Biochemist: The target is large ribosomal subunit protein bL33m from Endopterygota: MFLTNILLKKAKSKHVMVLMESVVSGHKFNAIRERLADKLEILRFDPYIQDESLYKERKKIRSLKSSK

The starting design is an 81-residue minibinder: MDKKIVIEAVSIYRKIYRKTGDNELAIEIAFNYLKKNGYDYEFEGEEIIMESKEAEEVMKVALHMMDNVSEEEFERLKKEQ

Predicted complex (target, then binder):
Amino acid sequence: MFLTNILLKKAKSKHVMVLMESVVSGHKFNAIRERLADKLEILRFDPYIQDESLYKERKKIRSLKSSK
Amino acid sequence: MDKKIVIEAVSIYRKIYRKTGDNELAIEIAFNYLKKNGYDYEFEGEEIIMESKEAEEVMKVALHMMDNVSEEEFERLKKEQ
Repeated sequence: MFLTNILLKKAKSKHVMVLMESVVSGHKFNAIRERLADKLEILRFDPYIQDESLYKERKKIRSLKSSK
Repeated sequence: MDKKIVIEAVSIYRKIYRKTGDNELAIEIAFNYLKKNGYDYEFEGEEIIMESKEAEEVMKVALHMMDNVSEEEFERLKKEQ
């Protein structure tokens, strides 16, 4: 057993927040995924068309604080 | 998890997004509210660093509410605070 408990007391999980957009209606929502995961593609209920539509990642959400 | 804090963060997101159309600004302001109220995470550039399971759960719940709670239901929740 390694000394991982000491090194991981402040264990970090790195995620990105992405803006998802319906390719049909343009409806958008925010989702998170692990930083290294593949880009999300989600088939889910689209309230604009009242049916399922395909959502793809449009962009990553960026912190405003880091640019200042 | 304190539901009042999460509801207020979602209220902030919706208000700012309605006023400005700026999703990144609305997200930033709403999650800064969560940080002020005890949910420890860092948002650096494009990375979100979460230092506890509770902070991760709160973020997932907030995002779910932002997407899935109707305007009518949300107005009722705000009044119950």

How does it sit?

Structural biologist: The structures and outcomes here are computed, with each design judged at its predicted interface, and nothing is measured. The binder's second strand pairs with the backbone of target S13 and H15. Helix 2 lies against target M17, N30, I61 and L64, while helix 3 covers target F29 through I32.

Biochemist: What does I27->K/E28->D do?

Structural biologist: Binder I27 rests on target M17 and N30, while E28 hydrogen-bonds to the backbone of target L64. The design ranks lower. Neither new residue can be placed reliably, so contacts cannot explain why.

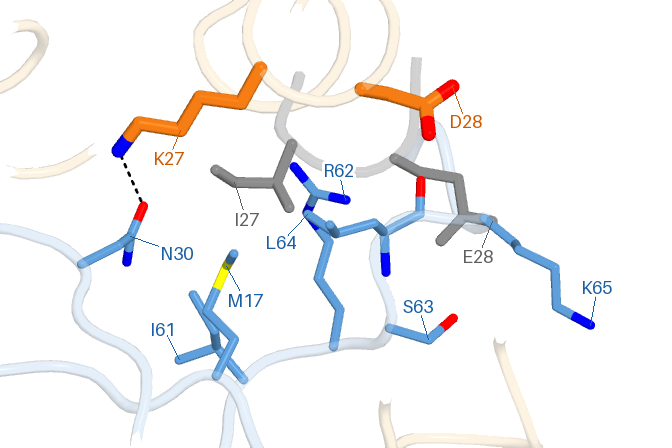
I27->K/E28->D near target M17, N30 and L64, with old side chains gray, new ones orange and target residues blue. Dashes in these pictures mark polar contacts in a single prediction; the description keeps to bonds found in a majority of the models.

Biochemist: And K35->T?

Structural biologist: K35, on binder helix 2, has no stable target contact. The ranking is essentially unchanged. Threonine makes none either, and the starting design remains our template, the best so far.

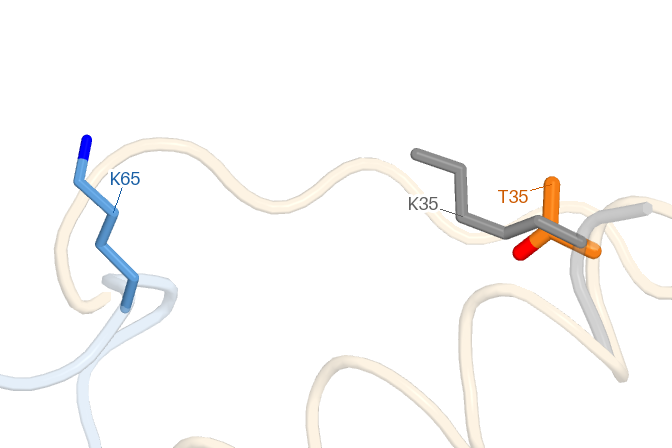
K35->T with target K65.

Biochemist: What about E46->D/N68->E?

Structural biologist: Binder loop residue E46 touches target R62 and forms a salt bridge with target K60; N68, on helix 3, has no steady partner. Predicted binding is stronger, making this the template. D46 keeps the bridge, and E68 grazes target R44. Added negative charge may suit this basic target, though neither replacement is isolated.

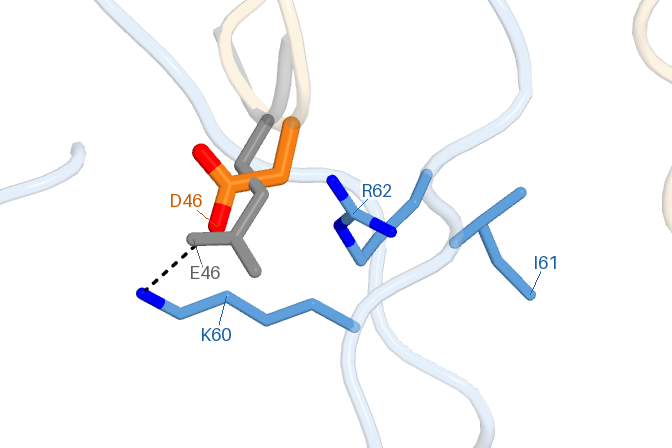
E46->D with target K60 and R62.

Biochemist: How does L25->N/E51->Y fare?

Structural biologist: In this template, L25 lacks a steady contact, and loop residue E51 pairs with the charge of target K12. The design ranks about level. N25 brushes target S63, while Y51 lies against target K12, perhaps offsetting the lost salt bridge.

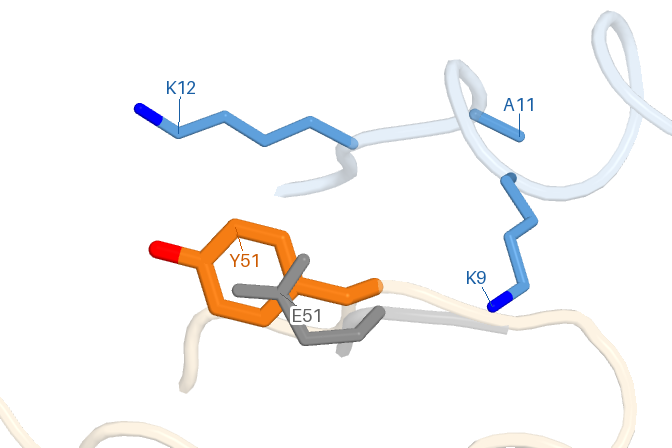
E51->Y with target K9, A11 and K12.

Biochemist: What happens with L63->V?

Structural biologist: L63 reaches from binder helix 3 to target M17, N30, A31 and I32. The calculation disfavors the replacement. Valine touches only target N30, probably being too short to fill this largely nonpolar patch.

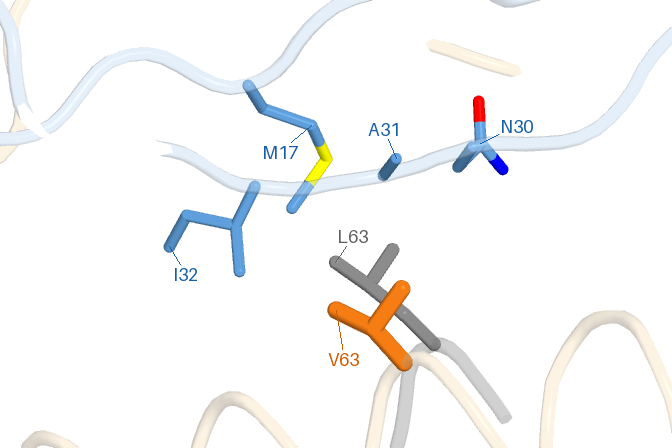
L63->V with target M17, N30, A31 and I32.

Biochemist: And D67->N, a turn along that helix?

Structural biologist: D67 sits against target F29 and forms a salt bridge with target R44. This design ranks higher and becomes the template. N67 stays on that ring but trades the bridge for a hydrogen bond to the backbone of target N30. Unlike a carboxylate, its amide can donate hydrogen bonds, which may explain the gain.

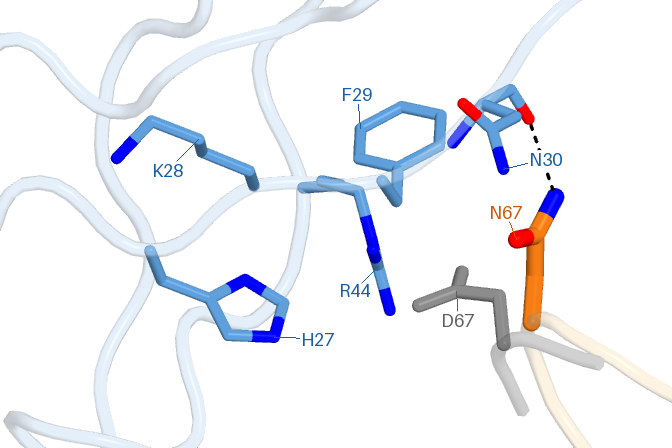
D67->N with target F29, N30 and R44.

Biochemist: What of M50->I/E56->L?

Structural biologist: M50, on binder strand 2, contacts target H15 and I32; E56, on helix 3, only skims that histidine. The pair is predicted to strengthen binding and is carried forward. Both new side chains meet target H15, and I50 makes a backbone hydrogen bond with target S13. Isoleucine's preference for strands and leucine's nonpolar surface could each contribute.

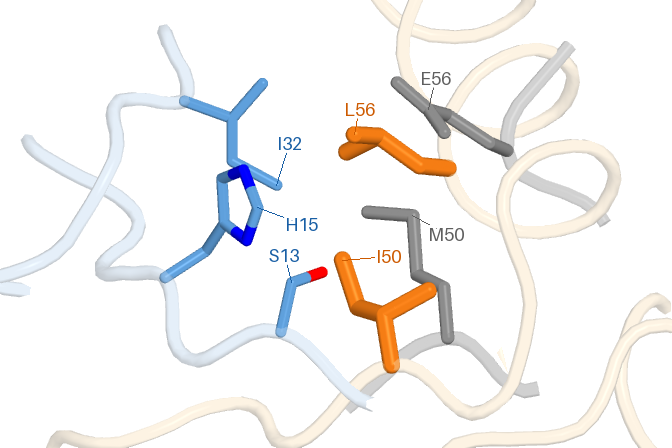
M50->I/E56->L with target S13, H15 and I32.

Biochemist: How about K60->Y?

Structural biologist: Binder K60, on helix 3, just reaches target I32. Predicted binding is weaker. Tyrosine settles against that isoleucine, but binder F43 loses contacts with target I61 through S63, so the local gain may carry a cost elsewhere.

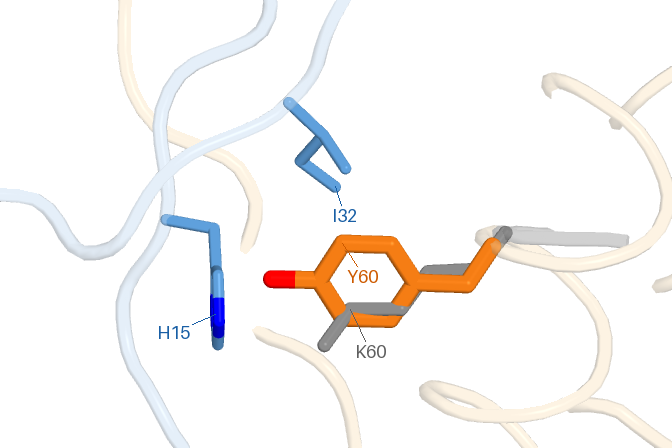
Binder K60->Y with target H15 and I32.

Biochemist: And L63->E?

Structural biologist: L63 now rests against target M17 and I32. The design ranks far lower. Glutamate touches target A31 and I32 and hydrogen-bonds to the latter's backbone, but leaves the methionine. One bond probably cannot repay the cost of partly burying a charge.

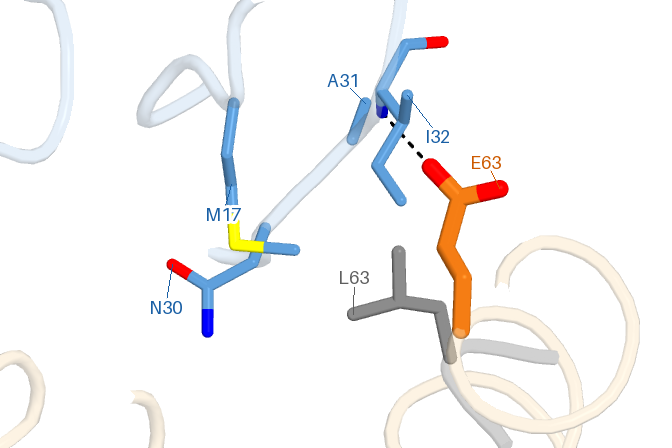
L63->E with target M17, A31 and I32.

Biochemist: What does E68->N change?

Structural biologist: In this template, E68 has a salt bridge with target R44. Predicted binding is about the same, so E68 stays. Asparagine hydrogen-bonds to the same arginine, suggesting that a neutral polar partner suffices.

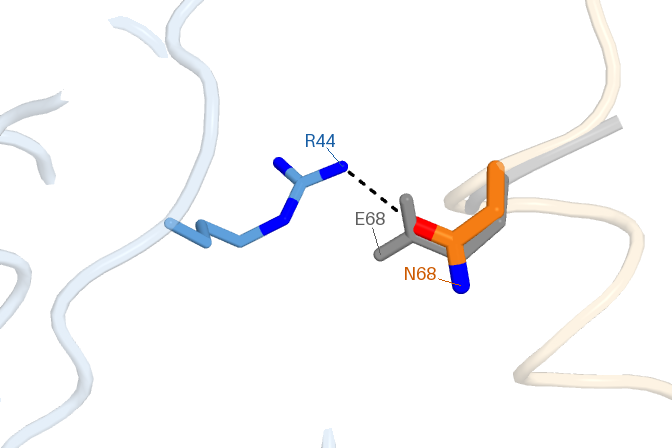
E68->N with target R44.

Biochemist: What about I27->L/K78->Y?

Structural biologist: I27 touches target M17 and N30, while K78, on binder helix 4, has no lasting contact. The calculation favors this design, which becomes the template. L27 keeps both contacts and adds target I61, and binder F43 gains target M17. Y78 finds no steady partner, so leucine's shape is the likelier cause, although it is not tested alone.

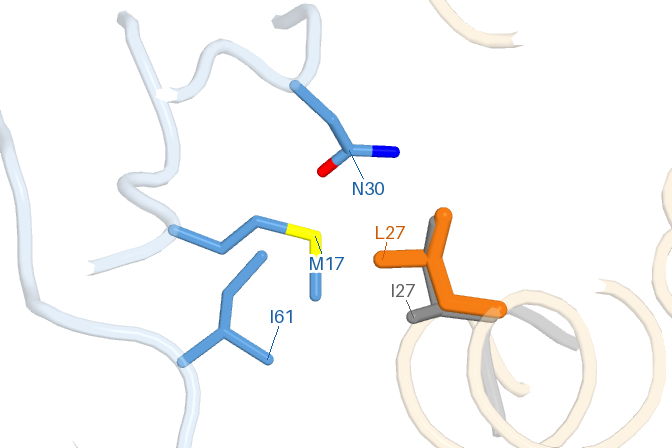
I27->L with target M17, N30 and I61.

Biochemist: And E44->Y?

Structural biologist: E44, on binder strand 1, lightly touches target S63, K65 and S66. The ranking hardly moves. Tyrosine merely brushes the first two, so its ring apparently adds little.

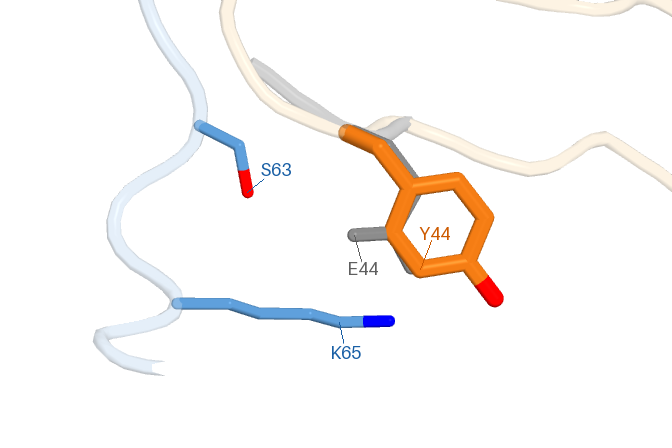
E44->Y with target S63 and K65.

Biochemist: How does G45->S do?

Structural biologist: The loop backbone at binder G45 hydrogen-bonds to target S63 and S66. The design ranks about the same, and the template stands. Serine keeps only the bond to target S63, suggesting that the other is dispensable.

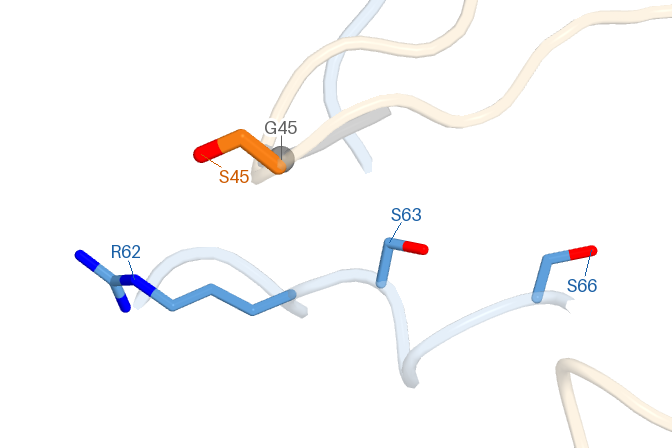
G45->S with target R62, S63 and S66.

Biochemist: What happens with N23->Q/E51->G?

Structural biologist: N23, on binder helix 2, hydrogen-bonds to target N30, and E51 bridges to target K12. The pair is predicted to weaken binding. Q23 keeps its bond, but binder Y13 and L27 lose hold of target N30, and G51 only grazes target A11 and K12. The longer amide, the missing side chain or both could be responsible.

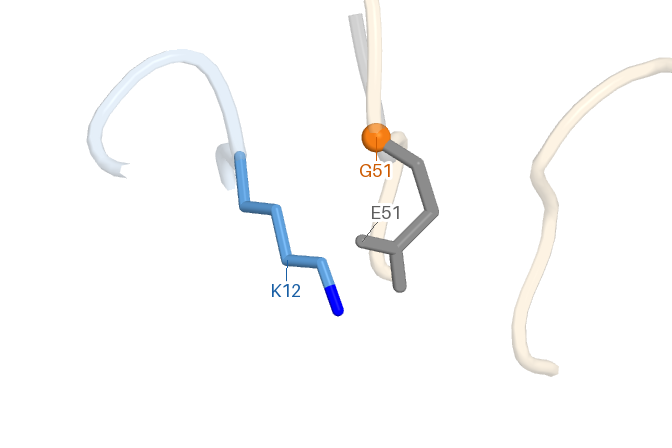
E51->G with target K12.

Biochemist: And N67->F?

Structural biologist: N67 lies on target F29 and bonds to the backbone of target N30. Predicted binding is much weaker. Phenylalanine contacts both, and its backbone bonds to target R44, but the ring cannot supply the amide's hydrogen bond, which is probably the main loss.

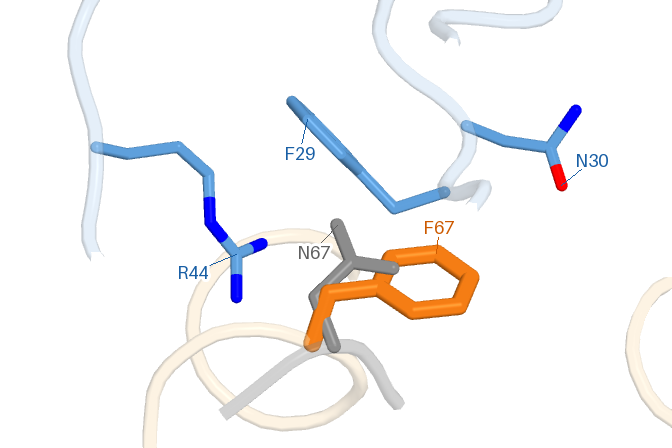
N67->F with target F29, N30 and R44.

Biochemist: What about N67->I?

Structural biologist: N67 starts with those same contacts, target F29 and N30. This design ranks far lower. Isoleucine keeps only the first, again suggesting that nonpolar contact cannot substitute for the bond to the target backbone.

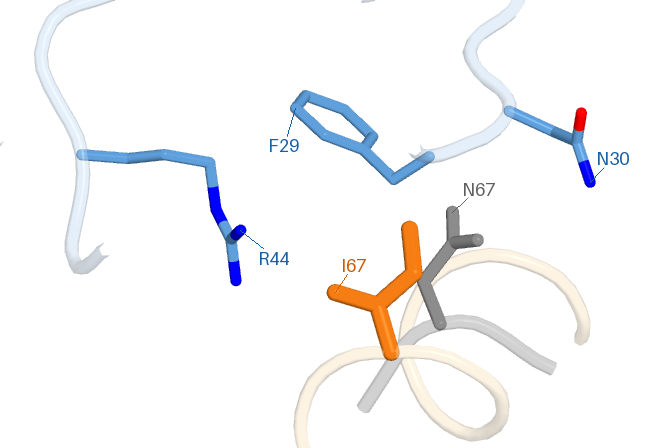
N67->I with target F29, N30 and R44.

Biochemist: How does F43->E/E47->Q fare?

Structural biologist: F43, on binder strand 1, spans target M17 and I61 through S63. E47, on strand 2, touches target K14 and forms a salt bridge with target R35. The calculation disfavors the pair. E43 has just a hydrogen bond to target S63, while Q47 keeps both neighbors but swaps the bridge for a hydrogen bond. Lost aromatic packing and lost charge pairing are both plausible causes.

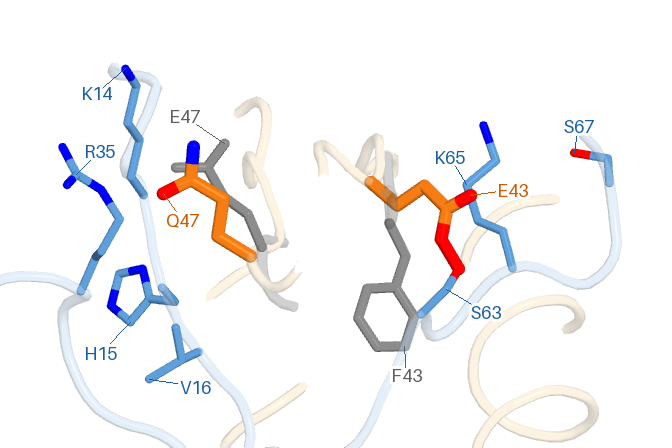
F43->E/E47->Q with target K14, R35 and S63.

Biochemist: And Y13->W/E51->V?

Structural biologist: Y13, on binder helix 1, hydrogen-bonds to target N30, and E51 pairs with target K12. The design is predicted to weaken binding greatly. Tryptophan, lacking the hydroxyl, scarcely reaches target N30, and valine has no stable contact. Either lost polar interaction could matter.

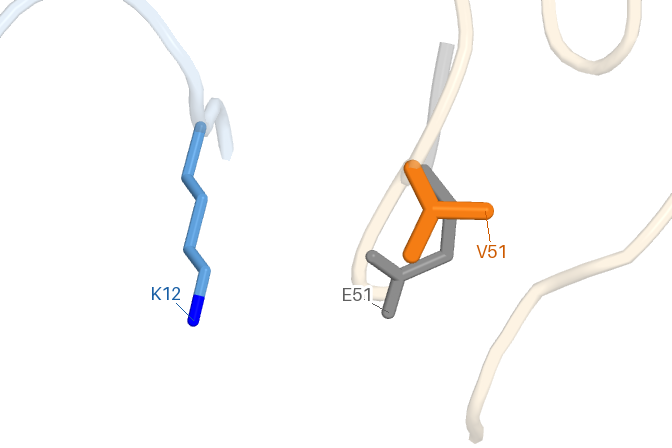
E51->V with target K12.

Biochemist: Which design comes out best overall?

Structural biologist: The template carrying I27->L/E46->D/M50->I/E56->L/D67->N/N68->E/K78->Y. It ranks far higher than the start, with a confidently predicted interface. Its sequence is: MDKKIVIEAVSIYRKIYRKTGDNELALEIAFNYLKKNGYDYEFEGDEIIIESKEALEVMKVALHMMNEVSEEEFERLYKEQ

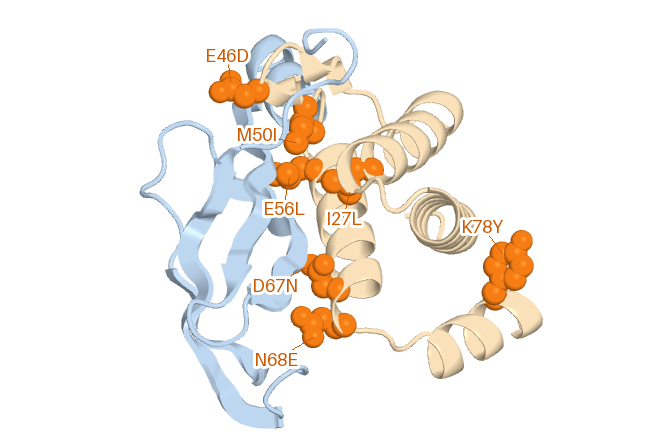
The whole final complex, with the target pale blue, the binder pale orange and side chains that differ from the start as orange spheres.

Biochemist: So what does this target want from a binder?

Structural biologist: The predictions favor a nonpolar center, with binder L27, F31, F43 and I48 around target M17, leucine at 63 against target I32, and I50 and L56 on target H15. Backbone pairing holds binder strand 2 to target S13 and H15.

Around that center, they favor hydrogen bonds to target N30 from binder Y13, N23 and especially N67, whose role single replacements support. Acidic binder residues 24, 46, 47, 51 and 68 meet target K59, K60, R35, K12 and R44, respectively, although tyrosine at 51 and asparagine at 68 appear tolerated.

The predictions argue against shortening or charging binder position 63, putting a nonpolar side chain at 67, or placing tyrosine at 60. Paired replacements suggest, less certainly, keeping binder Y13 and F43 and avoiding small side chains at 51.